Substitutions in a minibinder against a Brevundimonas VapC toxin

The target is a type II toxin-antitoxin system VapC family toxin from Brevundimonas.

Target sequence: MTGYVIDASVFIAGLVEEDQTQTARALLIDAEVSGAVAPGHVLLEVMNGLLMKERRGFIDRAYREEALNRFLGYGLRLDTARQPGAAHRRTMDLADRHGLTVYDAAYLELAQREGLVLGSLDKALRRAALALGVDIAPR

Starting binder: MDELLAGLPPRARRTVRWILELYADDVGDPSYRPDFVELVANALRRLSGMTEERAERVARRLWAELAKEVRRR

Modelled complex:
Amino acid sequence: MTGYVIDASVFIAGLVEEDQTQTARALLIDAEVSGAVAPGHVLLEVMNGLLMKERRGFIDRAYREEALNRFLGYGLRLDTARQPGAAHRRTMDLADRHGLTVYDAAYLELAQREGLVLGSLDKALRRAALALGVDIAPR
Amino acid sequence: MDELLAGLPPRARRTVRWILELYADDVGDPSYRPDFVELVANALRRLSGMTEERAERVARRLWAELAKEVRRR
Repeated sequence: MTGYVIDASVFIAGLVEEDQTQTARALLIDAEVSGAVAPGHVLLEVMNGLLMKERRGFIDRAYREEALNRFLGYGLRLDTARQPGAAHRRTMDLADRHGLTVYDAAYLELAQREGLVLGSLDKALRRAALALGVDIAPR
Repeated sequence: MDELLAGLPPRARRTVRWILELYADDVGDPSYRPDFVELVANALRRLSGMTEERAERVARRLWAELAKEVRRR
């Protein structure tokens, strides 16, 4: 199985200059080639991350708008067709067991269900993935 | 730039265009060039079937063309 579940942390690092930007960009390009998927709420998380970068003074309004446009142009498939009972319960259980928000656990549930590599820079989410035997990127 | 991109399969063109957008603000700093060339060449090899040598040549031309476009503001 090839392809990646990509969380907002990877997108933010690839769009806003920081120490992990080159690593994030390499992952995003590999994921666009092999297949990139995310839960539907990734858009709101990326929007919020960019907004916070502007509010904290790391980027200005013009850069934020360009970064958002770059995100929207990325070839990403959104997982919007959820079965309400089983996927919901699995997501909550993963959140409880690993001390995650339900938003973060949704990335993990998707990666496990689809047998995909989890692309994330979030330390807690990466540790939860490894505990479940879900491969992570970057390594 | 448009001529280099027009010769690519549609999927390769989309991915390369996206990379060009990511590096548009960085092209004035030559320290970003090796990473750009590696990423573009890899995409060209995987999405268009270019040899490694040709993919690197095209990536280097794309960097040069991007630098020219950014300077023509």

Every structure and binding outcome here is predicted, and nothing is measured.

Step 1. R14L+L39F+R46L+L47Y gives a predicted loss against the starting binder, the initial reference. The substitutions remove arginines from binder helices 2 and 3 and put aromatic rings in place of helix 3 leucines. Neither design docks convincingly, so contacts cannot explain the loss. The reference stays.

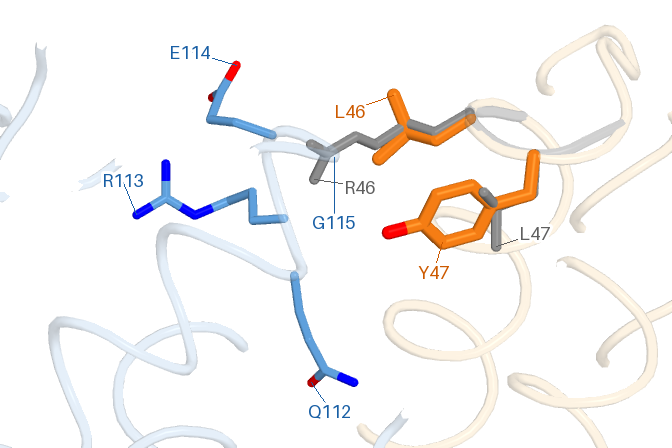
R46L+L47Y near target Q112, R113, E114 and G115, with the old binder laid onto the new pose, old side chains gray, new ones orange and target residues blue. Here and below, any dashes link polar atoms that lie close in one sampled model; the text counts only contacts that most of the models share.

Step 2. Y32H leaves predicted binding about level. Helix 3 receives a smaller, more polar ring, but the binder's placement remains uncertain. Y32 is kept.

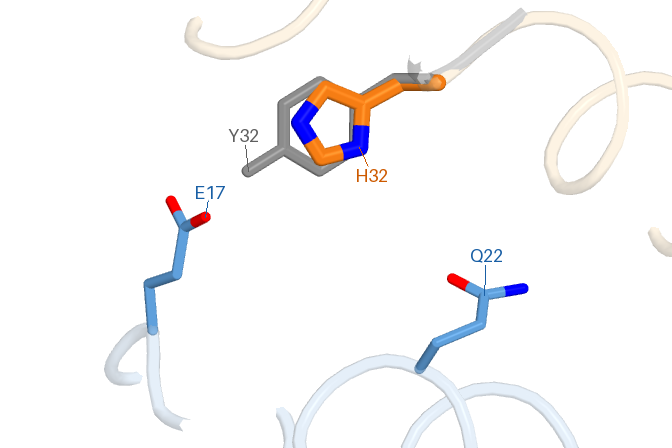
Y32H with target E17 and Q22.

Step 3. A24E makes a poorer predicted binder. It adds a negative charge to helix 2, next to binder D25 and D26. With no reliable complex before or after, the cause is unclear, and the substitution is dropped.

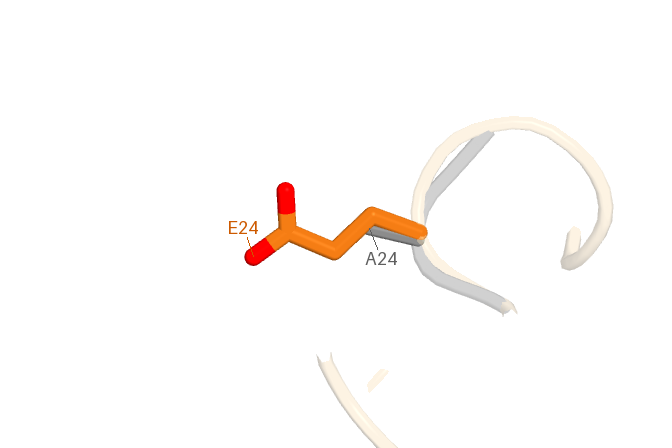
A24E, with the old binder laid onto the new pose and no target residue close enough to draw.

Step 4. L22E is inferior by the score. Replacing a hydrophobic side chain in helix 2 with a carboxylate could cost packing, though the docking is still too uncertain to show this. The starting binder remains the reference.

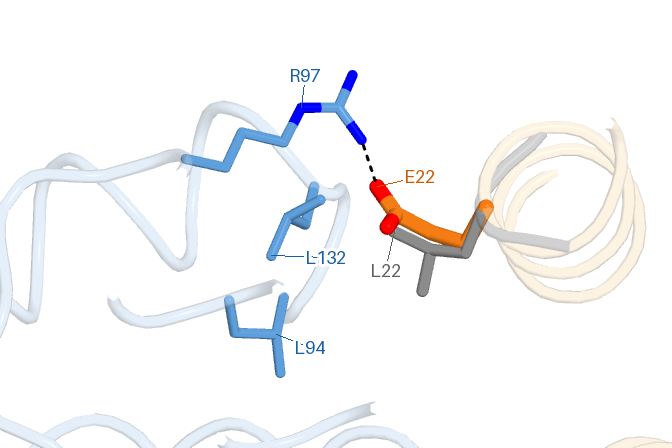
L22E near target L94, R97 and L132, with the old binder laid onto the new pose.

Step 5. T15I+D25W+D26E+A67K brings a predicted gain and becomes the reference. A defined interface appears along binder helix 2. I15 rests against target E32 and V33, and W25 against target Y63 and E66. Binder E26 forms a salt bridge with target R25, although it also lies near the like charge of target E17. K67, in helix 4, has no lasting contact. Added nonpolar surface and the longer reach of glutamate plausibly help, but the contributions cannot be separated.

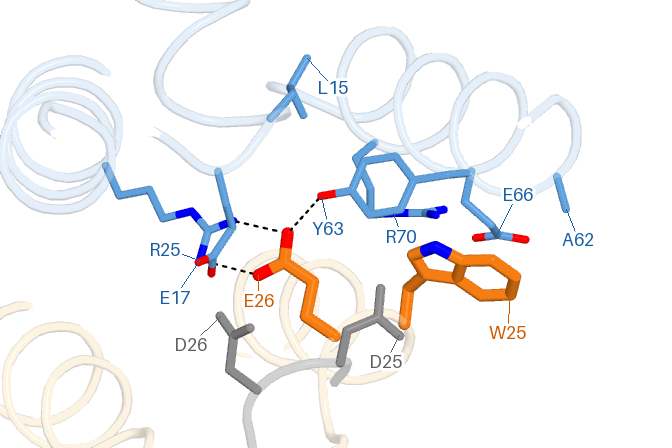
D25W+D26E among target E17, R25, Y63, E66 and R70.

Step 6. D35N makes no appreciable predicted difference. In helix 3, D35 lies against target Q22, whereas the neutral N35 only grazes target Q22 and A26. The charge seems to matter little here, and the reference stays.

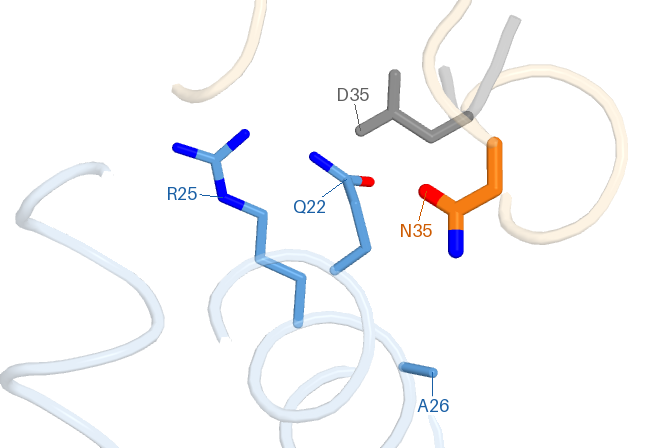
D35N with target Q22, R25 and A26.

Step 7. R11K+E21H+A24E is expected to be a stronger binder and is carried forward. All three lie in helix 2. K11 keeps the arginine's packing and backbone hydrogen bond at target V33, but loses the bond to the target E32 backbone. H21 still lies against target R70, trading the glutamate's salt bridge for a hydrogen bond involving backbone. E24 brings a like charge near target E66, where alanine had no stable contact. Elsewhere, binder W25 gains packing on target R70, and binder Y32 packs against and hydrogen-bonds to target E17. These additions may outweigh the losses. A24E, unfavorable alone in step 3, may simply be tolerated.

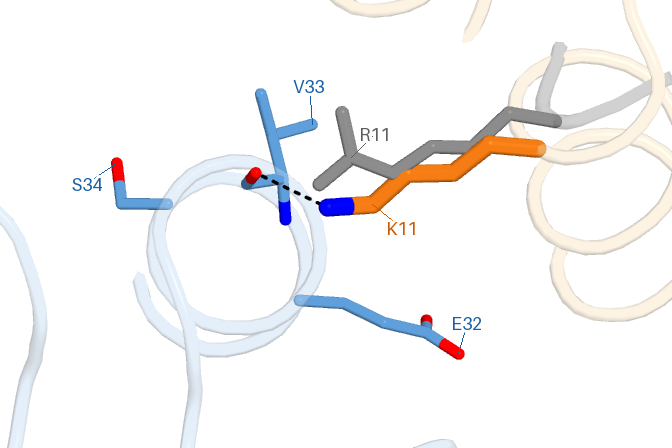
R11K with target E32, V33 and S34.

Step 8. A43V is predicted to stabilize the complex, and the variant becomes the reference. The helix 3 alanine only brushes target I29, while valine reaches lightly to both I29 and V33. A larger nonpolar group may fit this hydrophobic patch better. The contacts explain the gain only partly, since binder W18 loses its packing on target L28 and binder N42 its hydrogen bond to target D30.

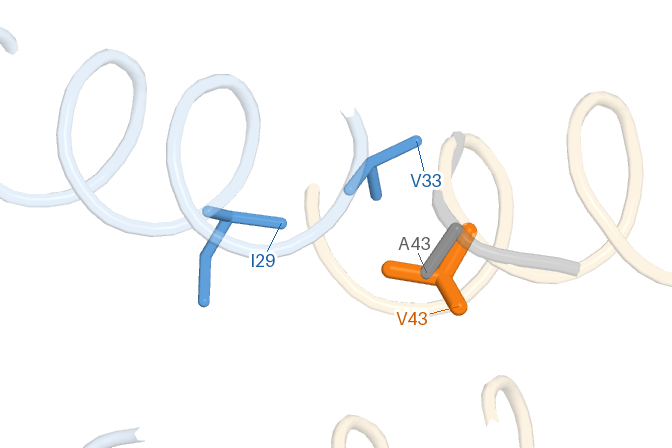
A43V with target I29 and V33.

Step 9. E26Q is expected to be a weaker binder. The helix 2 glutamate's salt bridge with target R25 gives way to a hydrogen bond from glutamine to target E17. Binder W18 regains target L28, but binder I15 loses its packing on target I29, and the hydrogen bonds from binder Y23 and Y32 to target R25 and E17 disappear. The charge may help seat the neighboring residues, and E26 is retained.

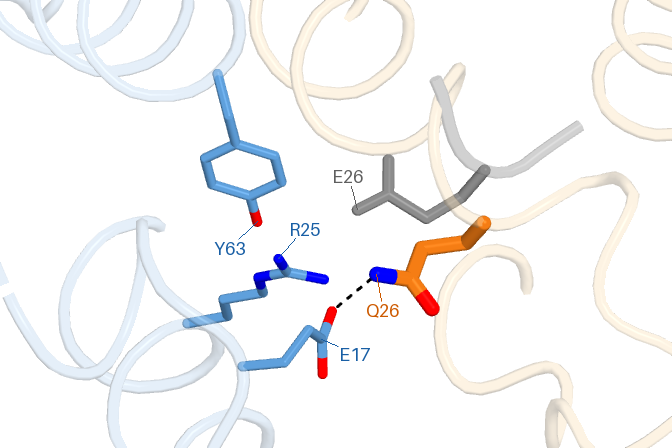
E26Q with target E17, R25 and Y63.

Step 10. W25D is superior by the score and becomes the reference, restoring the starting residue at this helix 2 position. Tryptophan spreads across target A62, Y63, E66 and R70, whereas aspartate forms a salt bridge with R70. Binder H21 also gains packing on target N69. In this background, pairing with the arginine appears to be worth more than a broad aromatic contact, even though tryptophan arrived in an improving set.

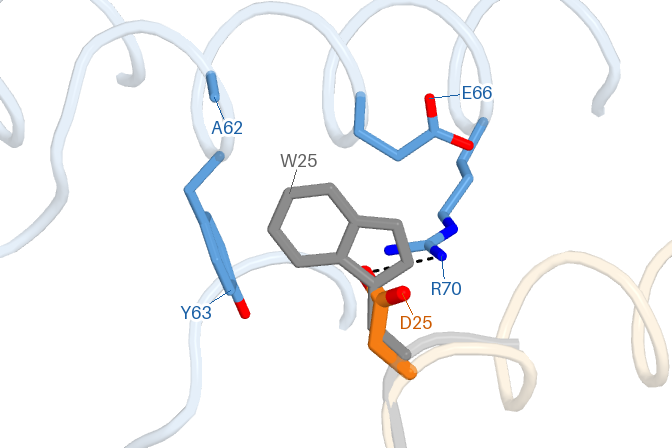
W25D with target A62, Y63, E66 and R70.

Step 11. D2E+D35N+K68E is predicted to destabilize the complex and is discarded. Positions 2 and 68, in helices 1 and 4, have no persistent target contact before or after. D35 hydrogen-bonds to and packs against target Q22, which N35 only skims, and binder Y32 loses its bond to target E17. Since D35N alone is neutral in step 6, it cannot simply take the blame. The charge reversal at 68 might act indirectly.

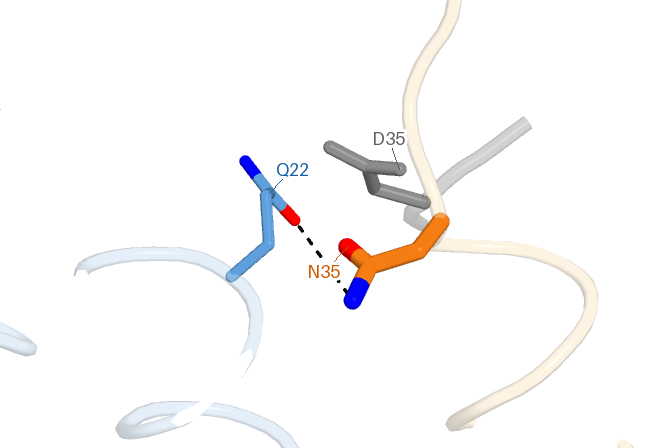
D35N with target Q22.

Step 12. D2E+D25P+E38R+K67R ranks about even with the reference, which stays. P25 replaces the salt bridge to target R70 with packing on the same residue. R38, in helix 3, gives up the glutamate's faint contact with target Q22, and positions 2 and 67 remain off the interface. Binder H21 loses a hydrogen bond to target E66, while binder E24 no longer lies near that like charge. These effects may cancel, so the R70 salt bridge does not look indispensable.

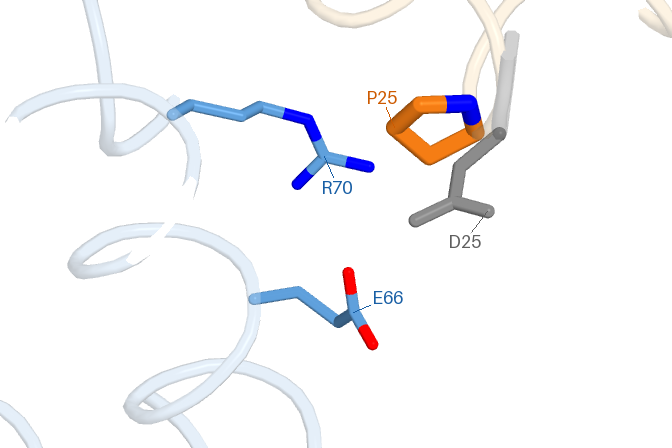
D25P with target E66 and R70.

Step 13. P34R yields neither a predicted gain nor a loss. Neither side chain engages the target steadily from this helix 3 position, which may explain the tolerance. A new hydrogen bond between binder Y23 and target Q22 brings no evident benefit, and P34 stays.

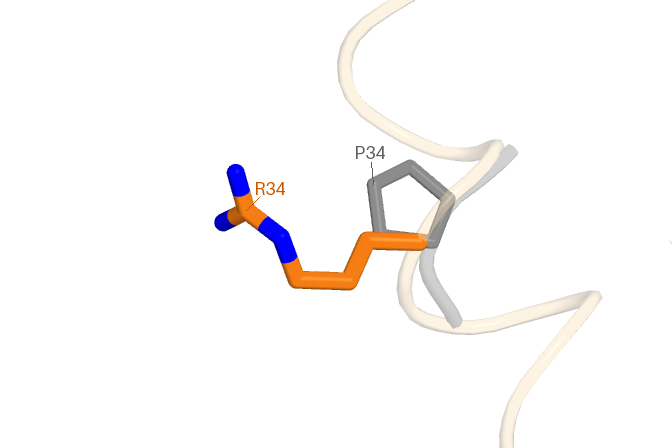
P34R, with no target residue close enough to draw.

Step 14. V40L produces a large predicted loss and is dropped. Neither valine nor leucine holds a target contact from this helix 3 position, yet binder I15 loses its packing on target I29. One possible reading is that the larger side chain disturbs how the binder's helices fit together, shifting the binding face.

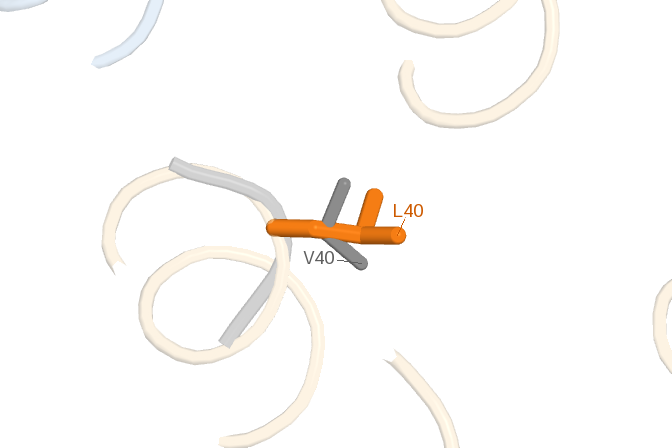
V40L, with no target residue close enough to draw.

Step 15. D35N leaves the predicted outcome essentially unchanged. N35 keeps the packing on target Q22 and hydrogen-bonds to it through backbone, while binder Y23 gains a bond to Q22 as well. As in step 6, either small polar residue seems to serve. D35 is kept.

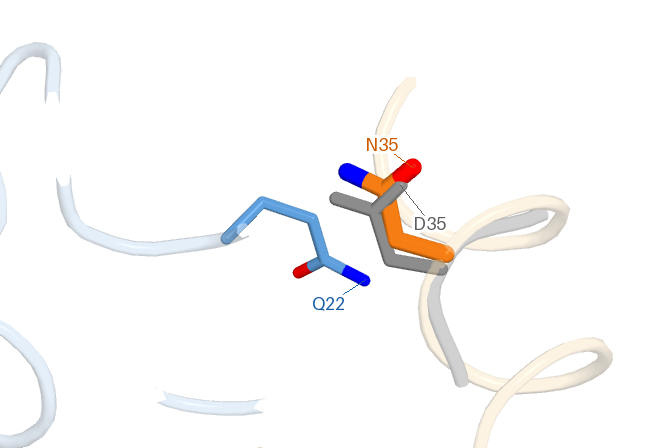
D35N with target Q22.

Step 16. I19V+Y23E+E38N+L47I is a far poorer predicted binder and is discarded. In helix 2, the smaller V19 still meets target I29, and E23 swaps tyrosine's packing on target R25 for a salt bridge. In helix 3, N38 loses a light contact with target Q22, while I47 stays against target V33. Elsewhere, binder I15 and W18 both lose target I29, and binder Y32 loses its bond to target E17. A loosened hydrophobic center probably outweighs the new ion pair, though no single substitution can be blamed.

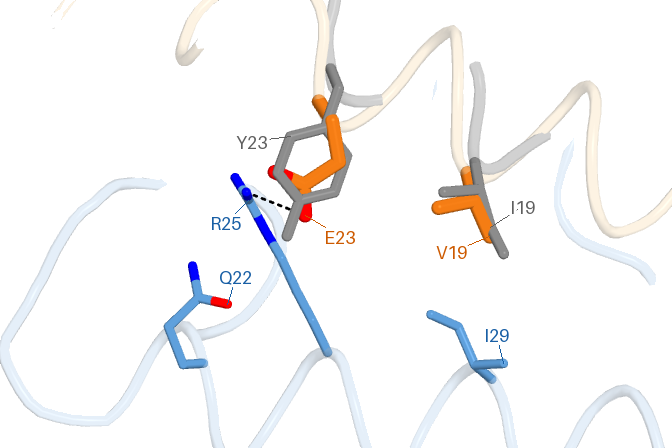
Y23E+I19V with target Q22, R25 and I29.

The best design overall is the reference from step 10. It ranks far above the start, has a confidently predicted interface, and carries R11K+T15I+E21H+A24E+D26E+A43V+A67K.

Final binder: MDELLAGLPPKARRIVRWILHLYEDEVGDPSYRPDFVELVANVLRRLSGMTEERAERVARRLWAELKKEVRRR

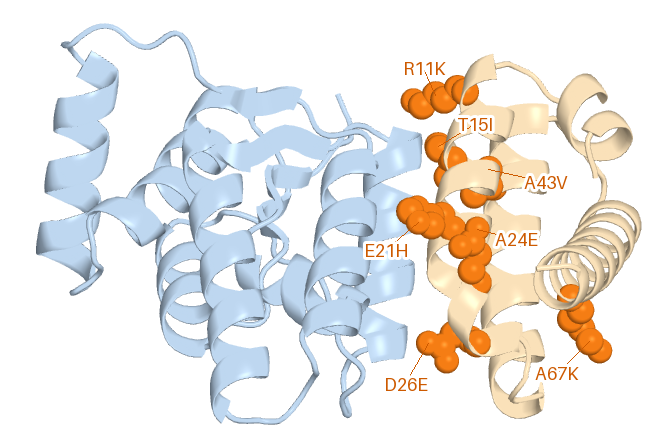
The final complex, with the target pale blue, the binder pale orange and side chains that differ from the start as orange spheres.

The predictions favor a hydrophobic face from binder helices 2 and 3 covering target I29 and V33. Binder I15, W18, I19 and L39 meet I29, while I15 and L47 meet V33, and valine is preferred to alanine at 43. Binder W18 also packs against target G73 and Y74 and hydrogen-bonds to the target R70 backbone. Binder L22, Y23 and L39 lie along target R25.

Around this center, the modelled complex pairs complementary polar groups. Binder D25 forms a salt bridge with target R70, as does binder R46 with target D30. Binder K11 hydrogen-bonds to the target V33 backbone, binder H21 to target E66, binder Y32 to target E17, and binder D35, for which asparagine can substitute, to target Q22. Glutamate is favored over glutamine at binder 26, although its salt bridge is not a steady contact in the final model.

The predictions disfavor leucine at binder 40, tryptophan in place of aspartate at 25, and changes that pull I15 or W18 away from target I29. Losing the bond between binder Y32 and target E17 also repeatedly accompanies poorer predicted binding, though never in isolation.